Client: The target is the DUF7344 domain-containing protein from Halopelagius: MAVPTQRITEELISPADLTEDEYYRLLSDERRRIVLQTLTDLELPLSVSELAREVAERETESDAGASVPEIRSVETDLHHVHLPLLDDHGIVEYDWQANHIRRS

The starting nanobody, numbered sequentially along its chain, is: QVQLQESGGGSVQAGGSLTLSCAASGYTRPPFIMGWFRQAPGKENEGVAAILIINRATTYADSVKGRFTISRDNAKDTVYLRMNSLKPEDTAIYYCASVTLTGLIRGEWNYWGQGTQVTVSS

Backbone model:
């Protein structure tokens, strides 16, 4: 299959109004990459608990033979790190009081 | 494996409308971005429109803003480009393309359709 090489440019690839540096930051964390893919796989809205369970399961699959992350530990990371970051950039809408993730 | 198939191209007079479709199949996981590019004779590929799958946010080239609309039907795994108020300079081969996680990490559009011709006559 012949595919042209076309770079993601800031003008076209920024539907969430992200700079190249902001894209790099969003992609720098392995768990956050799994979170992003999980959010594209599943329909919003989601609870944080549903997301954490799915992320933990996928981390187990990608890290064969390694320790299984606790779902509660994943939830804590989502709440404090990943969901606020995604919300700040307009990727999702995170209602931290209701523990709900909605389409922004 | 992954296949993108464009349809809906054709000939239309200036001021007319066309809607392009891109049927996507073979993804193990949905892409992050889907979009449309075009290539006019003797010119390089030009990005036209893109949609972010998570939140449906859209981006357009300045030359098509207000005239073209990208949308997605999740149930059909299909992305559309509705083109209104067409001009002769919109004449091009239009390509559907997508960015999976791998493409996002590499900074590339990593899957492409075969293209569909759009011709706008004066």
């Amino acid at each position: 299959m012949a595919v042209p090489t076309q770079r993601i440019t800031e003008e076209l690839i920024s539907p969430a109004d992200l700079t190249e540096d902001e894209y790099y930051r969003l992609l720098s964390d392995e768990r956050r990459r799994i979170v992003l893919q999980t959010l594209t796989d599943l329909e919003l809205p989601l609870s944080v608990s549903e997301l954490a369970r799915e992320v933990a399961e996928r981390e187990t699959e990608s890290d064969a033979g390694a320790s299984v992350p606790e779902i509660r530990s994943v939830e804590t990371d989502l709440h404090h790190v990943h969901l606020p970051l995604l919300d700040d950039h307009g990727i999702v809408e995170y209602d931290w009081q209701a523990n709900h993730i909605r389409r922004s | 494996q992954v296949q993108l198939q464009e349809s809906g191209g054709g000939s239309v007079q200036a001021g007319g409308s066309l809607t392009l479709s891109c049927a996507a199949s073979g993804y193990t996981r949905p892409p992050f971005i889907m979009g449309w590019f075009r290539q006019a004779p003797g010119k390089e590929n030009e990005g036209v429109a893109a949609i972010l799958i998570i939140n449906r946010a859209t981006t357009y080239a300045d030359s098509v803003k207000g005239r073209f609309t990208i949308s997605r039907d999740n149930a059909k795994d299909t992305v559309y480009l509705r083109m209104n108020s067409l001009k002769p300079e919109d004449t091009a081969i239009y390509y559907c393309a997508s960015v999976t996680l791998t493409g996002l990490i590499r900074g590339e559009w990593n899957y492409w359709g075969q293209g569909t011709q759009v011709t706008v006559s004066s």

Consultant: Every structure and binding effect here is computed, not measured.

Client: What do the nanobody changes Ile54→Tyr and Asn55→Thr do in CDR2?

Consultant: The pair ranks worse than the start. Ile54 originally rests against target Leu39, Thr40 and Ile91, while Asn55 hydrogen-bonds to target Ser104 and the backbone of Gly90 and Ile91. The variant cannot be placed reliably, and either change could be responsible.

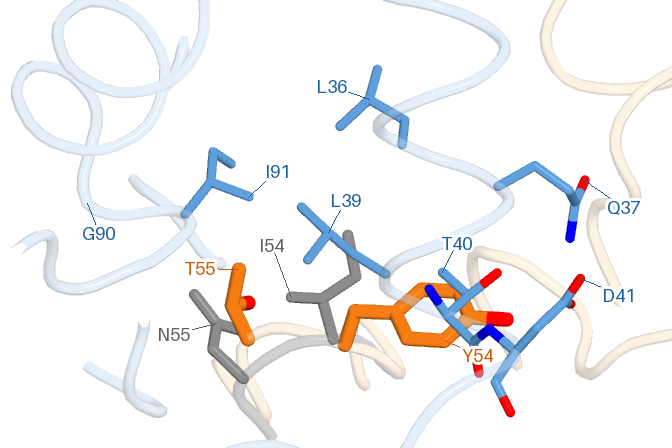
Ile54→Tyr and Asn55→Thr overlaid on the starting pose near target Leu39 and Ile91, with old side chains gray, new ones orange and target residues blue. Each close-up shows one of several predicted models, with close polar atoms joined by dashes; the text goes by what most predictions agree on, which may be fewer bonds.

Client: And Ile54→Val alone?

Consultant: It scores below the start, with an uncertain pose. Valine is one carbon smaller and may not fill the largely hydrophobic patch around target Leu39 and Ile91.

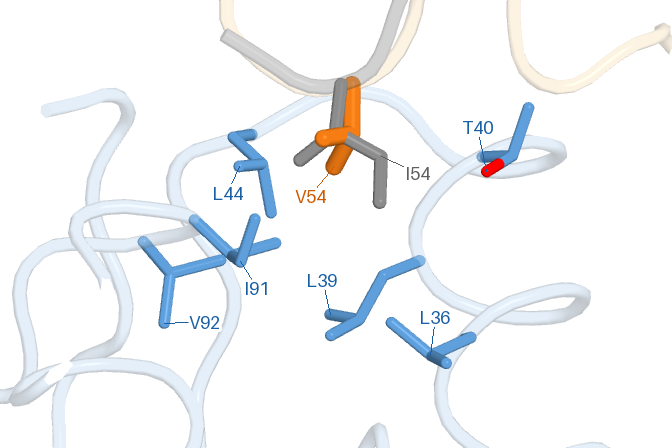
Ile54→Val near target Leu39, Thr40 and Ile91.

Client: What about a larger residue, Ile54→Trp?

Consultant: The calculation disfavors that too, again without a dependable pose. Since smaller and larger side chains both lose, the patch seems to select for shape as well as hydrophobicity.

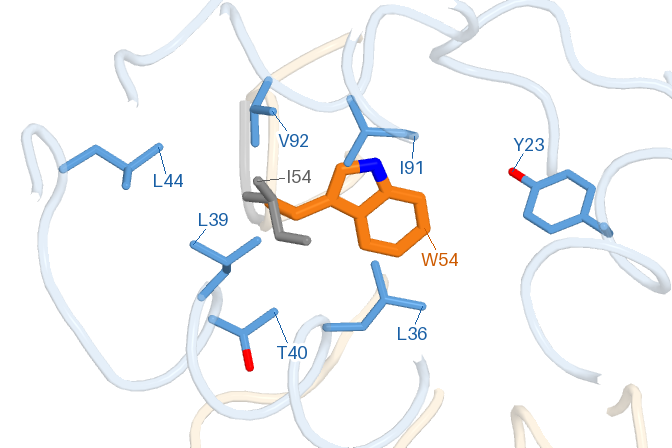
Ile54→Trp overlaid on the starting pose near target Leu39 and Ile91.

Client: How does Leu52→Ile in CDR2 fare with Leu101→Gly in CDR3?

Consultant: Predicted binding is greatly reduced. In the start, Leu52 touches target Pro15 and Leu101 lies against target Arg33. Glycine removes a side chain and may loosen the loop, but the pose is unresolved and this trial cannot separate the changes.

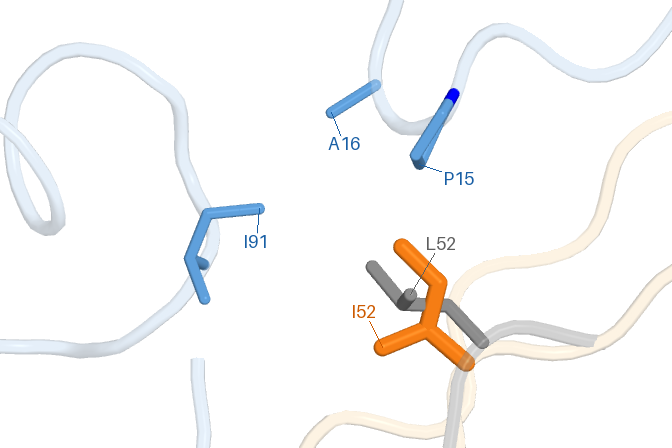
Leu52→Ile near target Pro15, Ala16 and Ile91.

Client: What happens with Arg56→Gly in CDR2?

Consultant: It is expected to be a weaker binder. Arg56 leans on target Arg103 despite their shared positive charge, and glycine loses that contact. New contacts with target Gln6, Ser14 and Pro15 do not compensate, so the lost packing or added flexibility may outweigh any relief from repulsion.

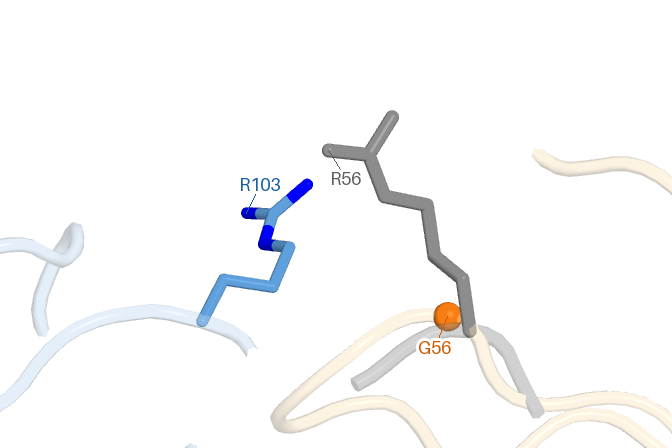
Arg56→Gly beside target Arg103.

Client: And Leu52→Ile combined with Ile54→Leu?

Consultant: This ranks worse than the start. Ile52 still meets target Pro15. Leu54 keeps target Leu39 but trades Thr40 and Ile91 for Leu44 and a backbone hydrogen bond to Arg103, suggesting that its different branching seats it differently.

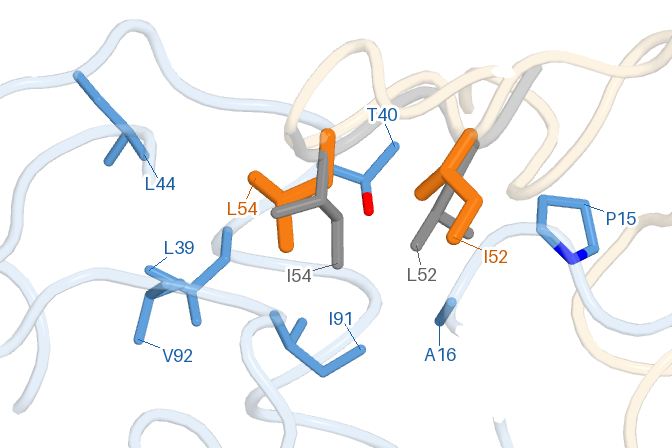
Leu52→Ile and Ile54→Leu near target Pro15, Leu39 and Leu44.

Client: What does Leu52→Ile do by itself?

Consultant: Predicted binding is essentially unchanged, and the start remains the current lead. Either side chain covers target Pro15. That points to Leu101→Gly and Ile54→Leu as the likely costs in the earlier pairs.

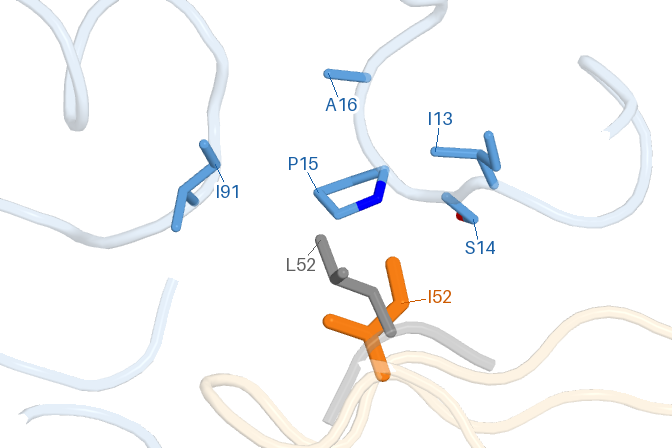
Leu52→Ile near target Ser14, Pro15 and Ala16.

Client: How about Asn55→His?

Consultant: It scores far below the current lead, and no trustworthy pose emerges. Histidine can hydrogen-bond, but its ring probably cannot reproduce the compact amide's fit to target Gly90, Ile91 and Ser104.

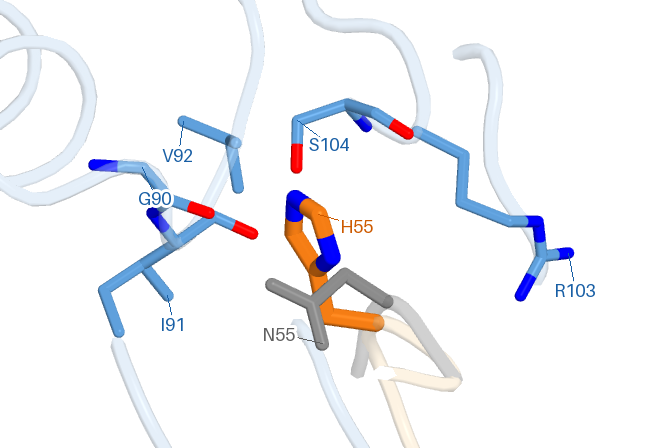
Asn55→His overlaid on the starting pose near target Gly90, Ile91 and Ser104.

Client: What comes of Arg29→Tyr in CDR1 with Ile105→Leu in CDR3?

Consultant: The calculation favors the pair, which becomes the current lead. Arg29 forms a salt bridge with target Asp41 but sits near the positive Arg58. Neutral Tyr29 gives up the bridge, keeps target Gln37 and Asp41 and rests against Arg58. Position 105 shifts from target Arg33 to hydrophobic Leu27. Nanobody Pro30 moves its backbone hydrogen bond from target Gln37 to Thr40, and Trp112 loses its bond to target Pro4. Less repulsion or better packing could explain the gain; neither change is isolated.

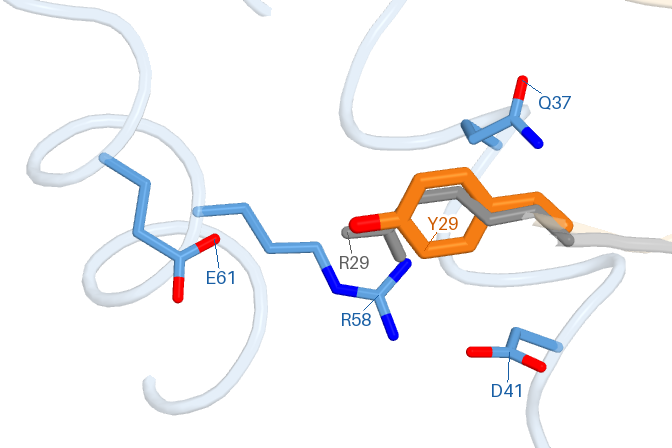
Arg29→Tyr near target Gln37, Asp41 and Arg58.

Client: Suppose Tyr29→Arg is paired with Asn55→Val?

Consultant: That ranks far worse than the current lead, with no clear binding arrangement. Arginine could restore the repulsion with target Arg58, and valine's side chain cannot make Asn55's hydrogen bonds. Since the start accommodates Arg29, valine is the likelier problem, though that is an inference.

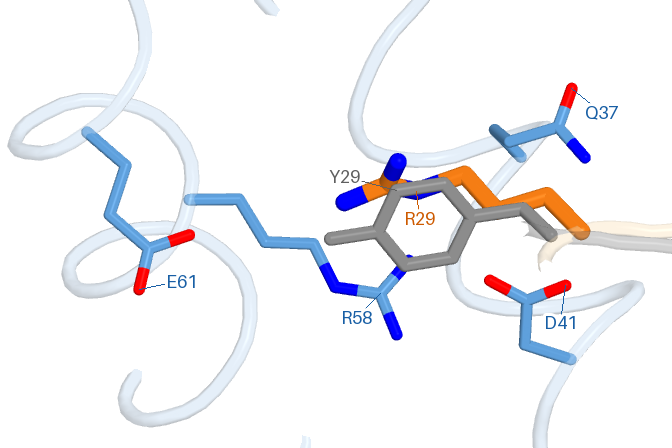
Tyr29→Arg near target Asp41 and Arg58.

Client: And Thr102→Glu in CDR3?

Consultant: Predicted binding is improved, making this the current lead. Neither residue touches the target consistently, so direct contacts do not explain the gain. Elsewhere, nanobody Trp112 regains its hydrogen bond to the backbone of target Pro4.

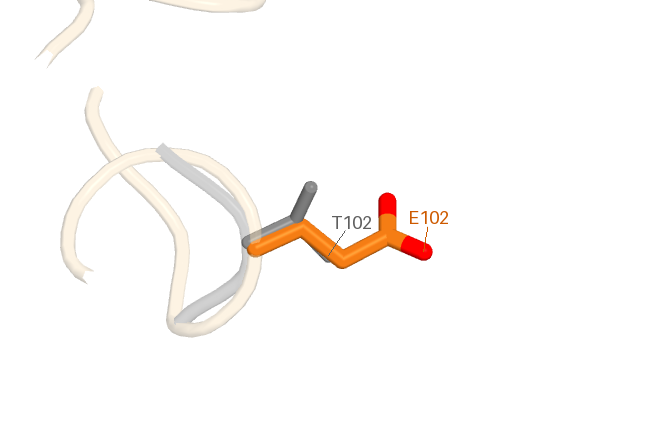
Thr102→Glu, with no target residue close enough to draw.

Client: What about Pro30→Arg in CDR1?

Consultant: It is expected to be a stronger binder and takes over as the current lead. Pro30 touches target Thr40 and Asp41, with a backbone hydrogen bond to Thr40. Arg30 forms a salt bridge with target Glu43 and hydrogen-bonds to the backbone of Thr40 and Asp41, while its own backbone bonds to Gln37 and Asp41. A long, positive donor plausibly suits this acidic helix end. Nanobody Ile54 also gains target Val92, and Leu105 reaches target Arg33.

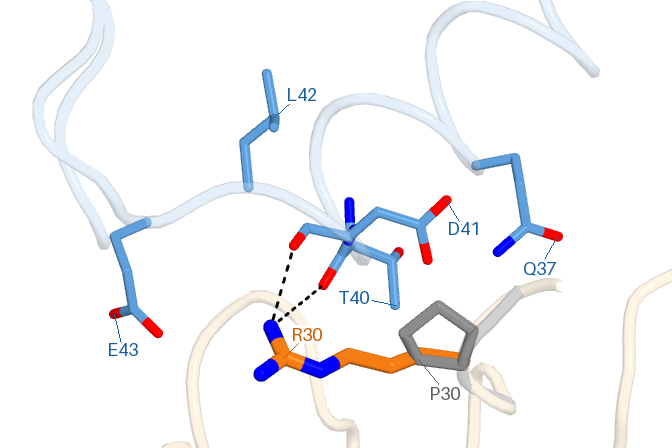
Pro30→Arg near target Thr40, Asp41 and Glu43.

Client: How does Glu108→Trp in CDR3 compare?

Consultant: It scores about level with the current lead and is not kept. Glu108 only grazes target Thr5 through Ile8, and tryptophan finds no lasting contact, so this side chain seems peripheral.

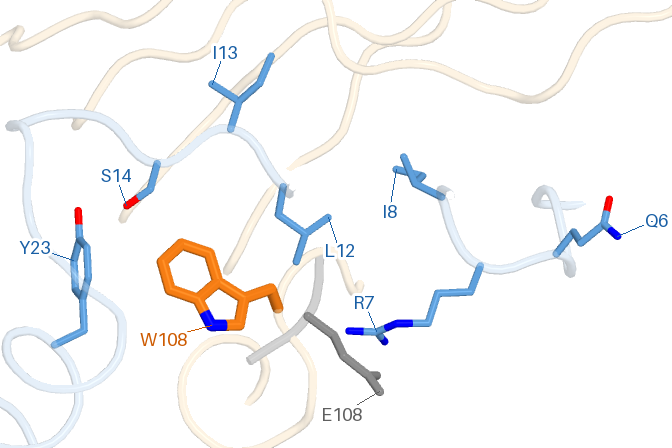
Glu108→Trp near target Gln6, Arg7 and Ile8.

Client: And Phe32→Leu in CDR1?

Consultant: The ranking hardly moves, so Phe32 stays. Leucine retains target Gln37 and Thr40 but misses Leu36, suggesting that the ring's extra reach adds little.

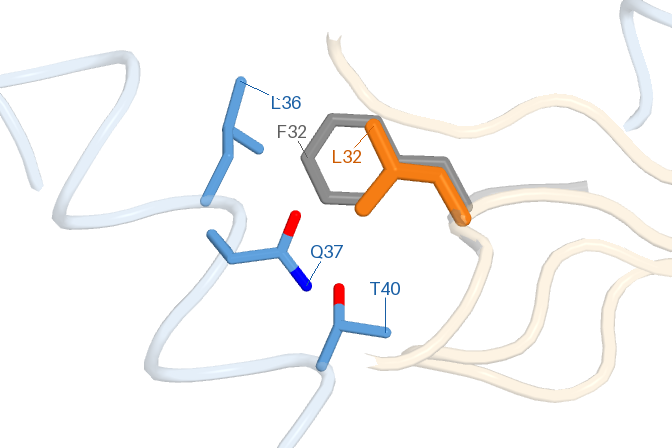
Phe32→Leu near target Leu36, Gln37 and Thr40.

Client: What do Leu104→Phe and Trp109→Thr do together in CDR3?

Consultant: Predicted binding is about the same, and neither is carried forward. Phe104 keeps target Tyr23 and Leu27, adding Thr9 and a backbone hydrogen bond to Tyr24. Thr109 replaces tryptophan's packing against target Gln6, Ile8 and Leu12 with hydrogen bonds to the backbone of Gln6 and Ile8. Other contacts shift too, so gains and losses may cancel.

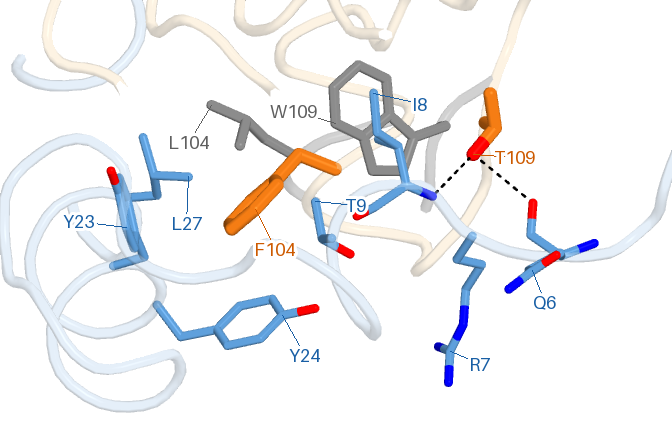
Leu104→Phe and Trp109→Thr near target Gln6, Ile8, Tyr23 and Leu27.

Client: What about Val99→Ile in CDR3?

Consultant: The calculation has no real preference, so Val99 remains. Both branched side chains meet target Ile8. Nanobody Trp109 loses target Ile8 and framework Phe37 loses target Leu12, so the extra carbon may merely redistribute packing.

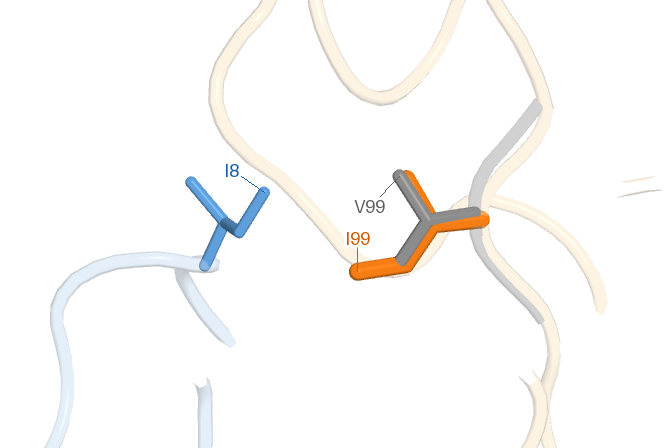
Val99→Ile beside target Ile8.

Client: And Trp109→Tyr?

Consultant: It ranks alongside the current lead without replacing it. Tyrosine preserves the backbone pairing with target Gln6 and the contacts with Gln6 and Ile8. Both it and nanobody Phe37 lose target Leu12, apparently at little cost.

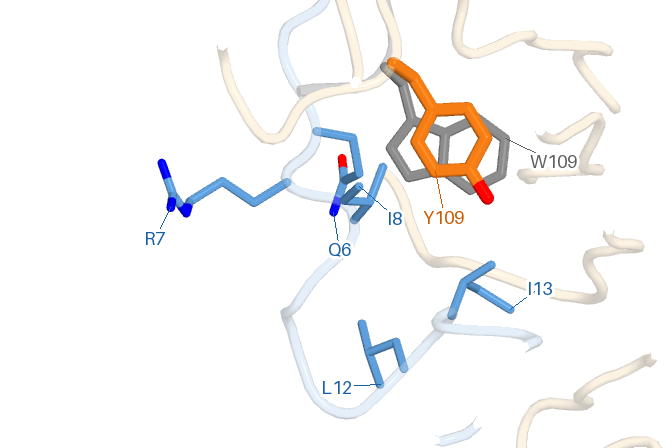
Trp109→Tyr near target Gln6, Ile8 and Leu12.

Client: How do Arg56→Tyr and Thr59→Asn fare in CDR2?

Consultant: Predicted binding is roughly unchanged, and the current lead stands. Tyr56 lies against target Arg103 without the repulsion, while Asn59 only brushes target Ser14 and Pro15, where threonine sits against Pro15. The effects could offset, but taken with glycine's result, this suggests position 56 needs bulk more than charge.

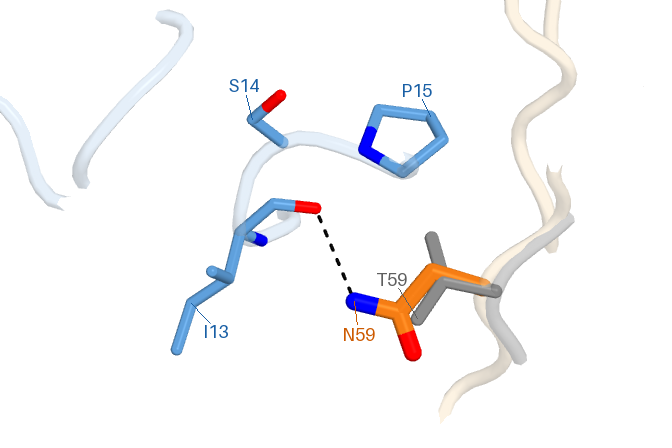
Thr59→Asn near target Ile13, Ser14 and Pro15.

Client: Which design is best overall?

Consultant: The one carrying Arg29→Tyr, Ile105→Leu, Thr102→Glu and Pro30→Arg ranks far better than the start, with a confidently predicted interface: QVQLQESGGGSVQAGGSLTLSCAASGYTYRPFIMGWFRQAPGKENEGVAAILIINRATTYADSVKGRFTISRDNAKDTVYLRMNSLKPEDTAIYYCASVTLEGLLRGEWNYWGQGTQVTVSS

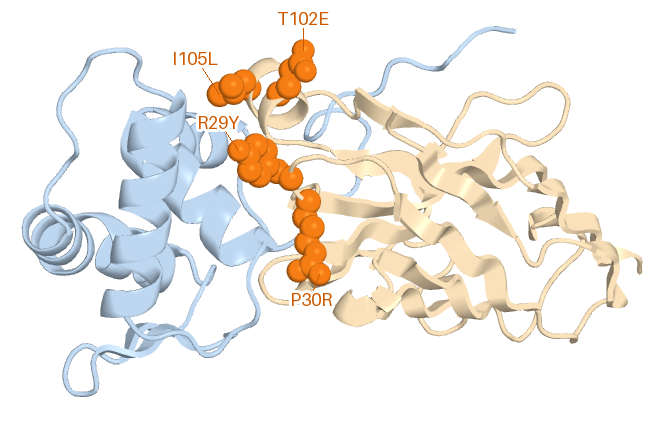
The final complex, with the target pale blue, the binder pale orange and side chains that differ from the start as orange spheres.

Client: So what does this target want from a binder?

Consultant: The predictions favor a precise CDR2 fit: Ile54 against target Leu39, Ile91 and Val92, Asn55 bonding to target Gly90, Ile91 and Ser104, and a substantial side chain at 56 against target Arg103. In CDR1 they favor Arg30 reaching target Glu43, and Tyr29 beside target Arg58, though tyrosine's gain is shared with Leu105.

In CDR3, they favor hydrophobic residues at 101, 104 and 105 against target Tyr23, Leu27 and Arg33, plus Glu102 for reasons that remain unclear. Backbone bonds from nanobody Gly107 and Trp109 hold target Ile8 and Gln6, with framework Trp112 covering target Val3 and Pro4. Positions 32, 52, 99 and 109 tolerate similar side chains, and 108 even accepts tryptophan. The calculations argue against reshaping Ile54, replacing Asn55, or putting glycine at 56 and probably at 101.